# An antibody Fv against a tetratricopeptide repeat protein

The surface our antibody covers is a patch of helices and short loops, with exposed backbone, a tryptophan and several acidic side chains. It belongs to a tetratricopeptide repeat protein from Rhodobacterales.

Here is the target: MHDRLIAALDALEQGDWTAAHDIAQDDPSPEGAWMHAHLHRIEGDEGNAAYWYSRAGREKFPGTVEEEAAALRETASRAPSGPGG

And here is the starting Fv: VH: EVQLQESGPSLVKPSQTLSLTCSVTGDSDPSLIRSWIRKFPGNKLEYMGYILYTGVPQYHPSLKSRISITRDTSKNQYYLQLNSVTTEDTATYYCARGLGIYWGQGTSVTVSS VL: DIVLTQSPATLSVTPGDSVSLSCRASQSVSNKLHWYQQKSHESPRLLIKYASTLHSGIPSRFSGSGSGTDFTLSINSVETEDFGMYFCQQDAGSDLTFGGGTKLEIK

Modelled complex:
Amino acid sequence: MHDRLIAALDALEQGDWTAAHDIAQDDPSPEGAWMHAHLHRIEGDEGNAAYWYSRAGREKFPGTVEEEAAALRETASRAPSGPGG
Amino acid sequence: EVQLQESGPSLVKPSQTLSLTCSVTGDSDPSLIRSWIRKFPGNKLEYMGYILYTGVPQYHPSLKSRISITRDTSKNQYYLQLNSVTTEDTATYYCARGLGIYWGQGTSVTVSS
Amino acid sequence: DIVLTQSPATLSVTPGDSVSLSCRASQSVSNKLHWYQQKSHESPRLLIKYASTLHSGIPSRFSGSGSGTDFTLSINSVETEDFGMYFCQQDAGSDLTFGGGTKLEIK
């Protein structure tokens, strides 16, 4: 389980984009970069979203933002436990 | 050619509820954040709050007790309600794409008896 | 609340001058400081995100710098269309706040 990503997704579900962005910005993992891209996508900042997709090793997610949030949550839930890094 | 257009009354009496509508054309993506910001006389700006694609809003703490931001995605409209207004709420009100990436034209509201 | 203090309040210049506008935060906002321009009878427009990232479509004579508490917007060779109000804004906390603005006016 990727605890930071879960926390960012939980903040976003509570309506707190800025808290979610803070968490994602501080996460150096590819999954953190993907969450960061997602946040800029829903903000409508296309250039910043593209940058963070690239940092995640991904293209823009082809589905809806709701589908992307679900994919992010599934990825976070399957991640191995342990913060080791 | 995204357009955001604020509409509503230009004059509201103290203690009433101010109700404004933001109509969006050219960018009907319901997944984007929409925001409300106001500019007071004297060029002071205040960020009022925003609403996510889930319909969940986030409000500035100083307004939390009297503000409501809602939406109707089938009409591509976003709404601001501000209860119990005073003359201090006299301002130009803007809606915006994202947290401020693109701003509407603004609508001037005067609160006066 | 994080207070943003802009200085000077008014800056009078001749077209062709280069200028710097200051924004100071009451506590660190990291790089979460953005700049907006508002010309007379227009809506605000975003110039700079995250201290130094120029927004798409904004002329390269605009630039931003700084981090933490001290930020600068620079305009290299001011053009006549640049006169108006300039605001900084932070989103480091959940209470987004604006500075009081700097008026850039013709001398």

Nobody has made or tested these binders, so every structure and outcome is computed. Numbering runs sequentially along each chain, without an antibody numbering scheme. I call binder residues heavy or light; all others belong to the target. We compare each mutant with the parent, the best design so far.

## 1. Heavy Y50A/I101E

Heavy Tyr50 hydrogen-bonds to the backbone of Gly15 and Trp17 and rests against Trp17, while heavy Ile101 touches Gly44. The predicted effect of Y50A/I101E on binding: very unfavorable. No reliable pose emerges. Losing the hydroxyl could be responsible, as could placing an acid near Glu43 and Asp45.

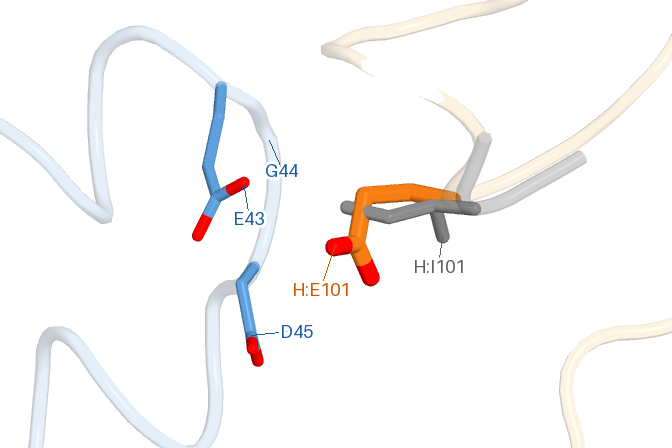
Heavy I101E beside Glu43, Gly44 and Asp45, with the old side chain gray, the new one orange and the target's residues blue. Dashes in these pictures mark polar contacts in a single prediction; the text counts only contacts that most of the models share.

## 2. Heavy L32V/P57T

Heavy Leu32 lies against Ile42 and Gly44; heavy Pro57 makes no lasting contact. When we examine binding, the prediction is a gain over the parent. Heavy Val32 keeps only Gly44, heavy Thr57 grazes Gln14 and Gly15, and the light Gly93 backbone now bonds to Thr18. Perhaps the shorter valine seats better against the loop. This mutant becomes the parent.

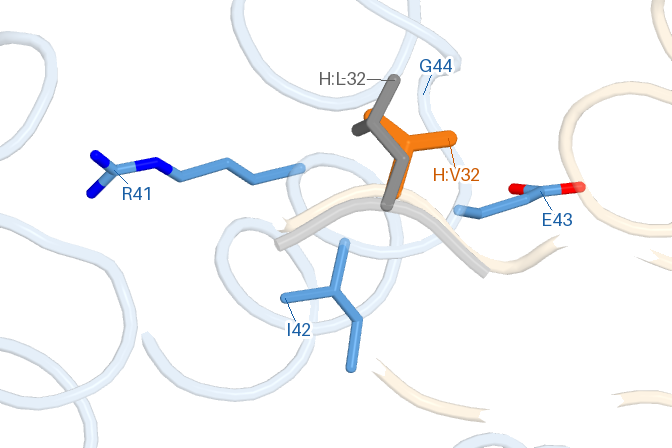
Heavy L32V beside the stretch from Arg41 to Gly44.

## 3. Light G93T/L96F

Light Gly93 has that backbone bond to Thr18, which light Leu96 just brushes. For this binder, G93T/L96F is predicted to help binding. Both new residues merely graze Thr18. Heavy Leu99 gains Glu43, but heavy Tyr50 stops leaning on Trp17, and hydrogen bonds from light Asn31 to Gln25 and light Tyr50 to His21 disappear. These contacts don't explain the gain; the larger side chains might steady CDR-L3. We carry both mutations forward.

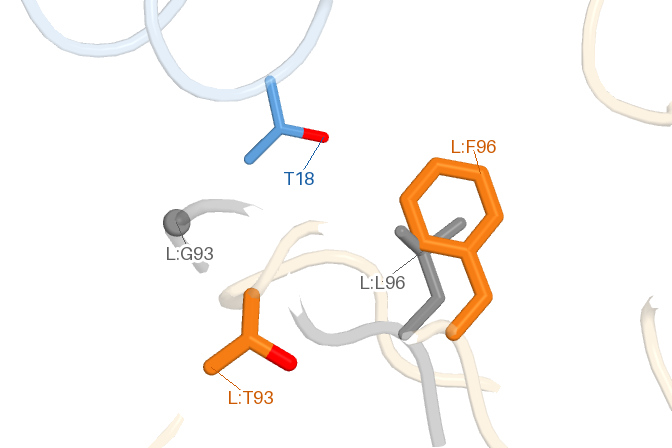
Light G93T/L96F near Thr18.

## 4. Heavy Q58N/I101Q

Heavy Gln58 sits against Gly15, and heavy Ile101 now against Glu43 and Asp45. This mutant is predicted to bind about as strongly as the parent, which we keep. Heavy Asn58 hydrogen-bonds to the Gly15 backbone, and heavy Gln101 to Glu43. Such exposed bonds may simply replace bonds to water.

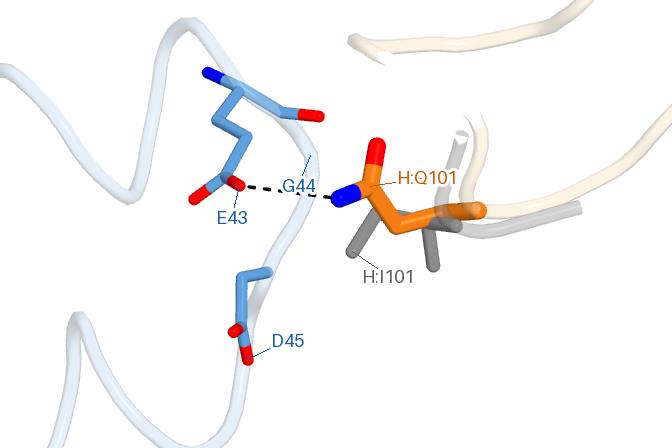
Heavy I101Q beside Glu43, Gly44 and Asp45.

## 5. Heavy I101Q/light D91R

Heavy Ile101 contacts Glu43 and Asp45, while light Asp91 skims Trp17 and Thr18. With these mutations, the model suggests, the binder may well bind much as before, so the parent stays. Heavy Gln101 hydrogen-bonds to Glu43, and light Arg91 forms a salt bridge with it. However, light Lys49 loses its own bridge there, and light Ser94 loses its bond to Asp16. This looks like an even trade.

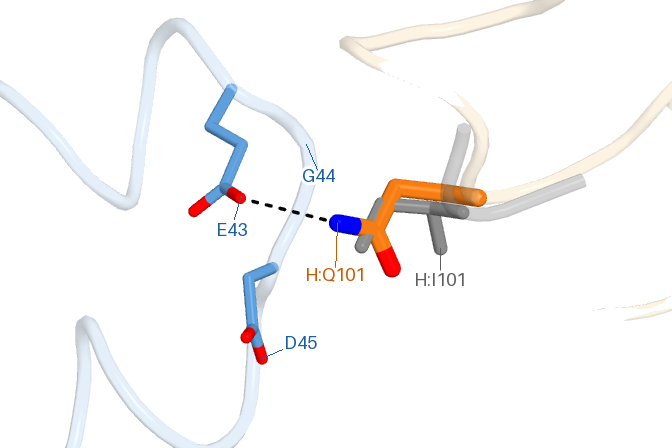
Heavy I101Q with Glu43, Gly44 and Asp45.

## 6. Heavy Q58N/light S30G

Heavy Gln58 touches Gly15; light Ser30 has no regular partner. The predicted effect on binding: essentially none, and the parent stands. Heavy Asn58 again reaches the Gly15 backbone, and light Gly30 stays clear of the target. Either amide seems acceptable at heavy 58.

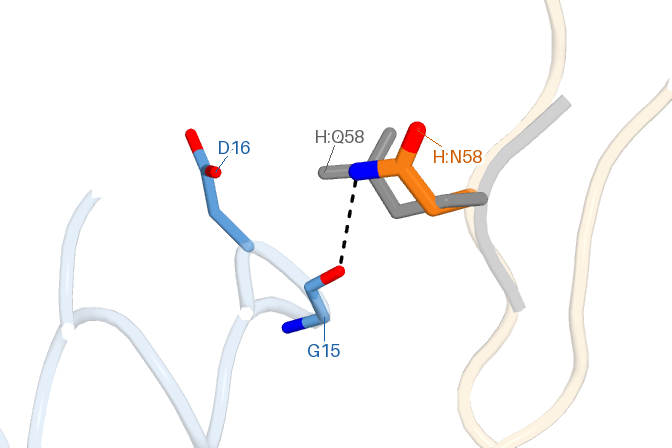
Heavy Q58N near Gly15 and Asp16.

## 7. Heavy R97Q/light K32E

Heavy Arg97 hydrogen-bonds to the Gly44 backbone, and light Lys32 pairs with Asp22. Here the computed result is a large loss relative to the parent. Heavy Gln97 only brushes Glu43 and Gly44. Light Glu32 bonds to Gln25 but puts its negative charge beside Asp22, and the bond from light Ser94 to Asp16 goes. Removing two positive charges and adding an acid probably suits this acidic surface poorly.

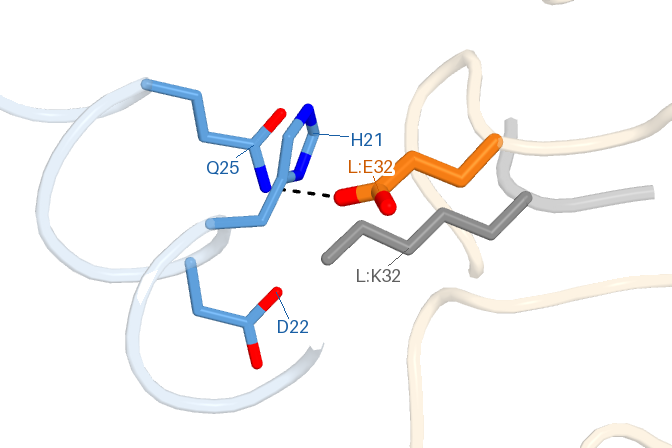
Light K32E near His21, Asp22 and Gln25.

## 8. Heavy L52D/I101L

Heavy Leu52 nestles against Leu12 and Gly15, and heavy Ile101 against Glu43 and Asp45. This pair is predicted to hinder binding severely. Heavy Leu101 keeps both neighbors and adds Gly44, but heavy Asp52 hardly reaches its partners, and light Ser94 releases Asp16. I suspect the charge on a nonpolar patch, though we haven't separated the mutations.

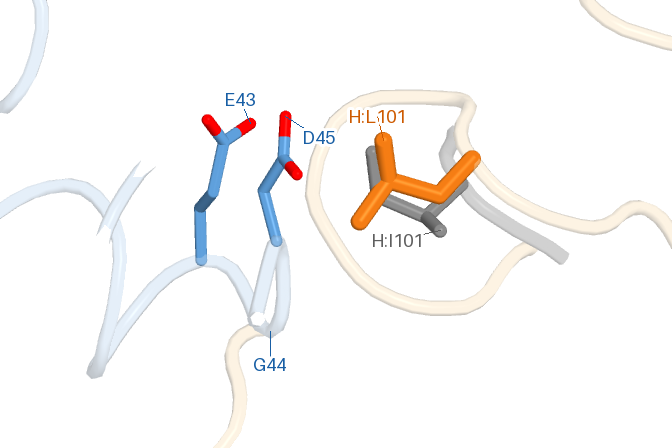
Heavy I101L beside Glu43, Gly44 and Asp45.

## 9. Heavy S31A/light T93Y

Heavy Ser31 rests on Val65, and light Thr93 grazes Thr18. This mutant probably binds less strongly, according to the model. Heavy Ala31 keeps Val65, while light Tyr93 finds no stable contact. Light Tyr50 bonds to His21 and the light Asp91 backbone to Thr18, but light Ser94 loses Asp16. The bulky ring may disturb CDR-L3.

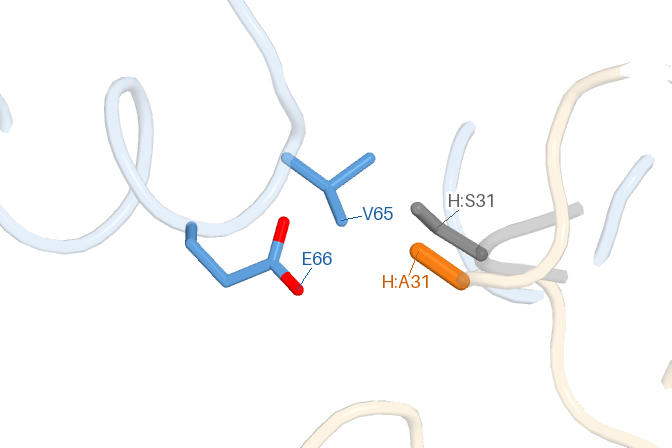
Heavy S31A near Val65 and Glu66.

## 10. Light S94G/F96L

Light Ser94 hydrogen-bonds to Asp16, and light Phe96 brushes Thr18. With S94G/F96L, we expect the binder to hold the target less avidly. Light Gly94 bonds to Thr18 through its backbone instead, and light Leu96 still grazes Thr18. Heavy Tyr50 regains its packing on Trp17 and light Tyr50 its bond to His21, while heavy Leu99 leaves Glu43. That partly undoes mutant 3, perhaps by loosening the loop.

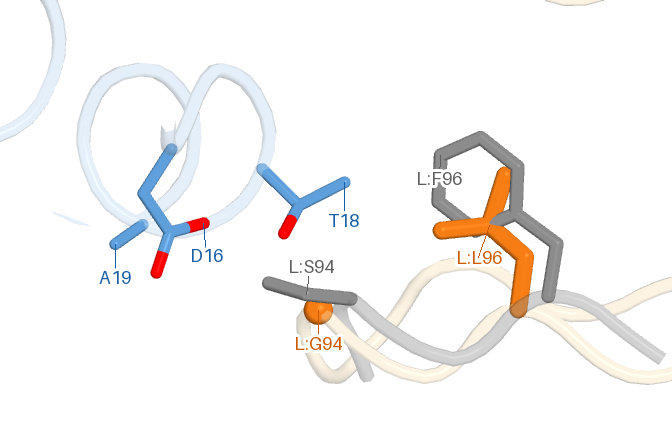
Light S94G/F96L near Asp16, Thr18 and Ala19.

## 11. Heavy V32L/I101R

Heavy Val32 touches Gly44, and heavy Ile101 touches Glu43 and Asp45. The modelled effect on binding: unfavorable. Heavy Leu32 shifts to Ile42. Heavy Arg101 bridges to both acids, but light Lys49 loses its bridge to Glu43. The arginine may compete for charges already paired, or the returning leucine may fit less well.

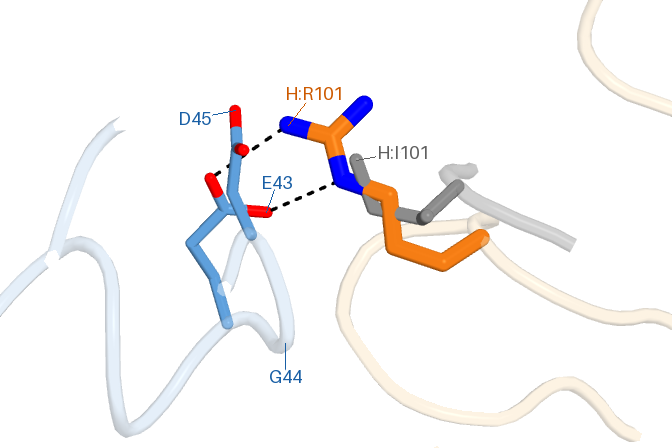
Heavy I101R beside Glu43, Gly44 and Asp45.

## 12. Heavy Y50L/light S94R

Heavy Tyr50 bonds to the backbone of Gly15 and Trp17, and light Ser94 to Asp16. The prediction for this mutant is a steep loss against the parent. Light Arg94 makes a salt bridge with Asp16, but heavy Leu50 scarcely reaches Gly15, and heavy Leu99 loses Glu43. As in mutant 1, the missing tyrosine hydroxyl is a plausible cause.

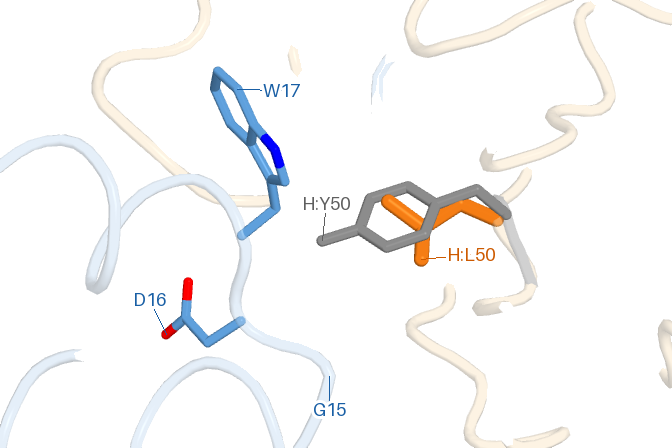
Heavy Y50L near Gly15, Asp16 and Trp17.

## 13. Heavy V32L/light T93G

Heavy Val32 sits on Gly44, and light Thr93 skims Thr18. Restoring both starting residues is predicted to hinder binding greatly. Heavy Leu32 covers Ile42 and Gly44, while light Gly93 has no lasting contact. Several heavy-chain contacts appear, but heavy Leu99 loses Glu43 and light Ser94 loses Asp16. At least one of the two replaced residues seems to matter, perhaps through loop shape.

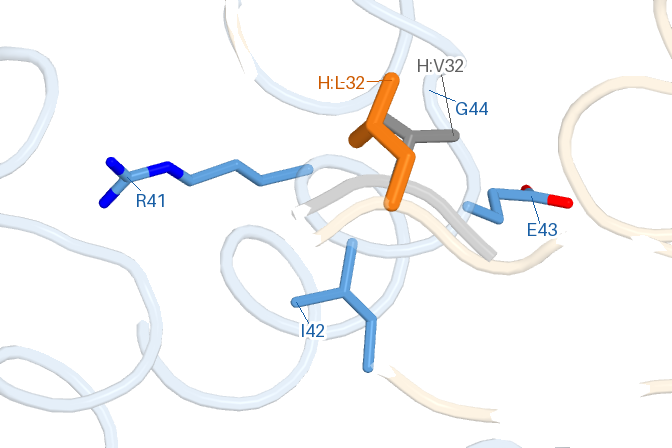
Heavy V32L beside the stretch from Arg41 to Gly44.

## 14. Heavy L99M/light F96N

Heavy Leu99 lies against Trp17 and Glu43, and light Phe96 brushes Thr18. This mutant is expected to bind less strongly. Heavy Met99 keeps both partners, light Asn96 drifts off the target, and light Tyr50 regains His21. Methionine's flexibility may carry a cost, or the ring may have supported the surrounding loops.

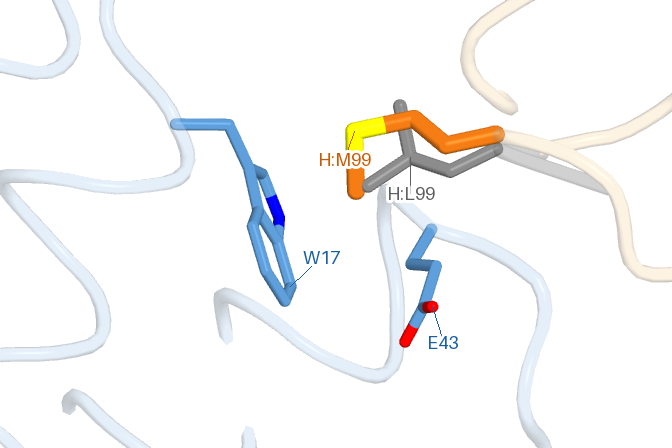
Heavy L99M with Trp17 and Glu43.

## 15. Heavy I33N/Q58V

Heavy Ile33 contacts Trp17 and Ile42 and shares a backbone hydrogen bond with Ile42; heavy Gln58 touches Gly15. With I33N/Q58V, the model suggests, the binder may well bind far less avidly. Heavy Val58 keeps Gly15, and heavy Asn33 keeps Ile42 but leaves Trp17. Despite some new contacts elsewhere, heavy Tyr50 loses its Trp17 bond and heavy Ile101 leaves both acids. A polar amide is probably a poor fit between two hydrophobic residues.

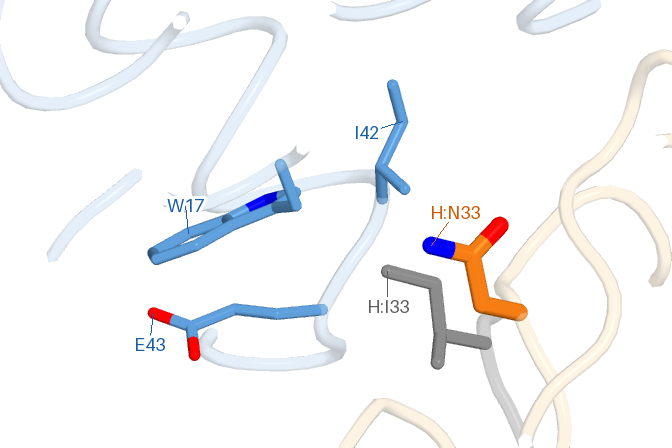
Heavy I33N near Trp17, Ile42 and Glu43.

## 16. Heavy D29T/light F96G

Heavy Asp29 just reaches Arg41, and light Phe96 just reaches Thr18. The predicted effect on binding: strongly unfavorable. Neither replacement holds a target contact. Light Tyr50 also loses His40, and light Ser94 loses Asp16. Glycine may leave a cavity where the ring braced the binder, though the lost acid could contribute.

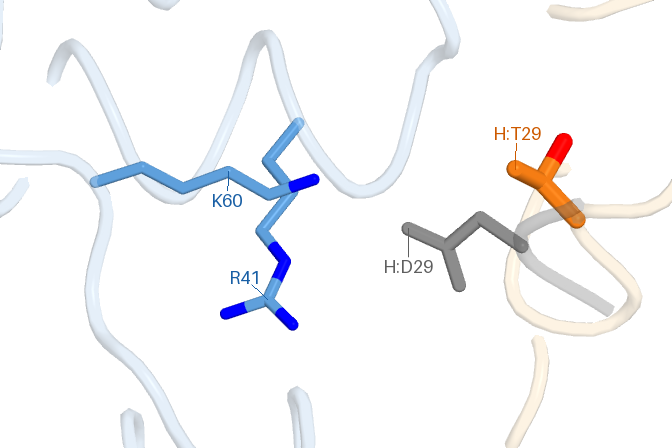
Heavy D29T with Arg41 and Lys60.

## 17. Heavy G98S/light K32Y

Heavy Gly98 grazes Glu43, and light Lys32 pairs with Asp22. The computed result is a large loss relative to the parent. The binder adopts a different pose, with heavy Ser98 off the target and light Tyr32 bonding to the Gln25 backbone and leaning on Trp52. Losing the salt bridge, or crowding CDR-H3, could explain the move.

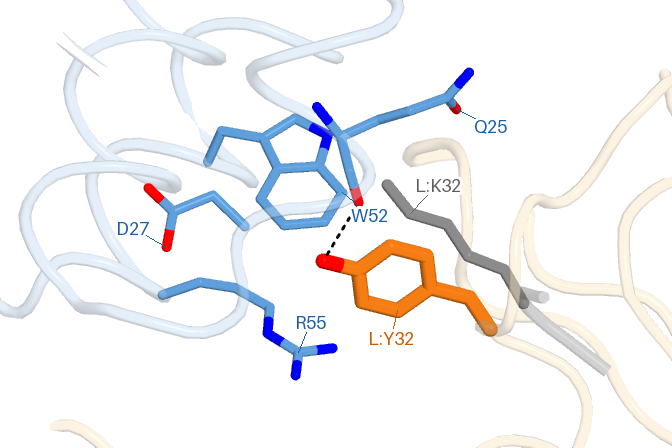
Light K32Y, with the old binder laid onto the new pose, near Gln25, Asp27, Trp52 and Arg55.

## What this target wants

Our best design is mutant 3, which carries heavy L32V/P57T and light G93T/L96F. It has a confidently modelled interface and is predicted to bind far better than the starting Fv.

Here is its sequence: VH: EVQLQESGPSLVKPSQTLSLTCSVTGDSDPSVIRSWIRKFPGNKLEYMGYILYTGVTQYHPSLKSRISITRDTSKNQYYLQLNSVTTEDTATYYCARGLGIYWGQGTSVTVSS VL: DIVLTQSPATLSVTPGDSVSLSCRASQSVSNKLHWYQQKSHESPRLLIKYASTLHSGIPSRFSGSGSGTDFTLSINSVETEDFGMYFCQQDATSDFTFGGGTKLEIK

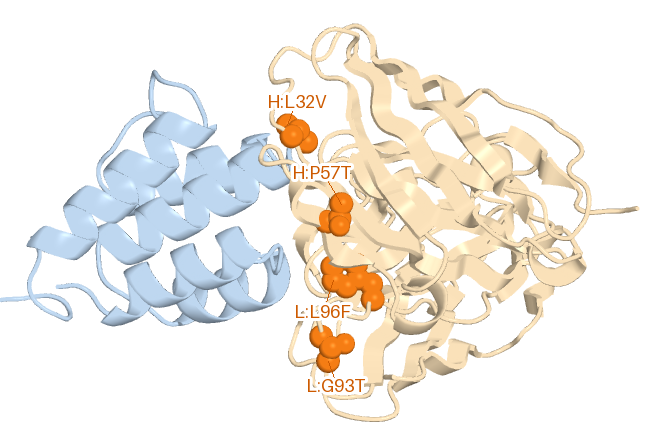
The final complex, with the target pale blue, the binder pale orange and side chains that differ from the start as orange spheres.

Because mutations come in pairs, advice on any single position is an inference. The predictions favor tyrosine at heavy 50, bonding to the backbone of Gly15 and Trp17. Around it they favor hydrophobic side chains: heavy Ile33 on Trp17 and Ile42, heavy Leu52 on Leu12, and heavy Leu99 on Trp17. Heavy Tyr53, never varied, covers Ile42, Val65 and Glu66.

On the polar side, they favor keeping light Lys32 at Asp22, light Lys49 at Glu43 and Asp45, and heavy Arg97 at the Gly44 backbone. They also prefer a compact valine at heavy 32, with threonine at light 93 and phenylalanine at light 96, although those last two hardly touch the target. Asparagine at heavy 58 and glutamine at heavy 101 appear tolerated.

The predictions argue against acids facing the target's acids, polar residues on its hydrophobic patches, and smaller side chains at light 96. Nor do they reward salt bridges for their own sake: none of the mutants with an added arginine is predicted to beat its parent.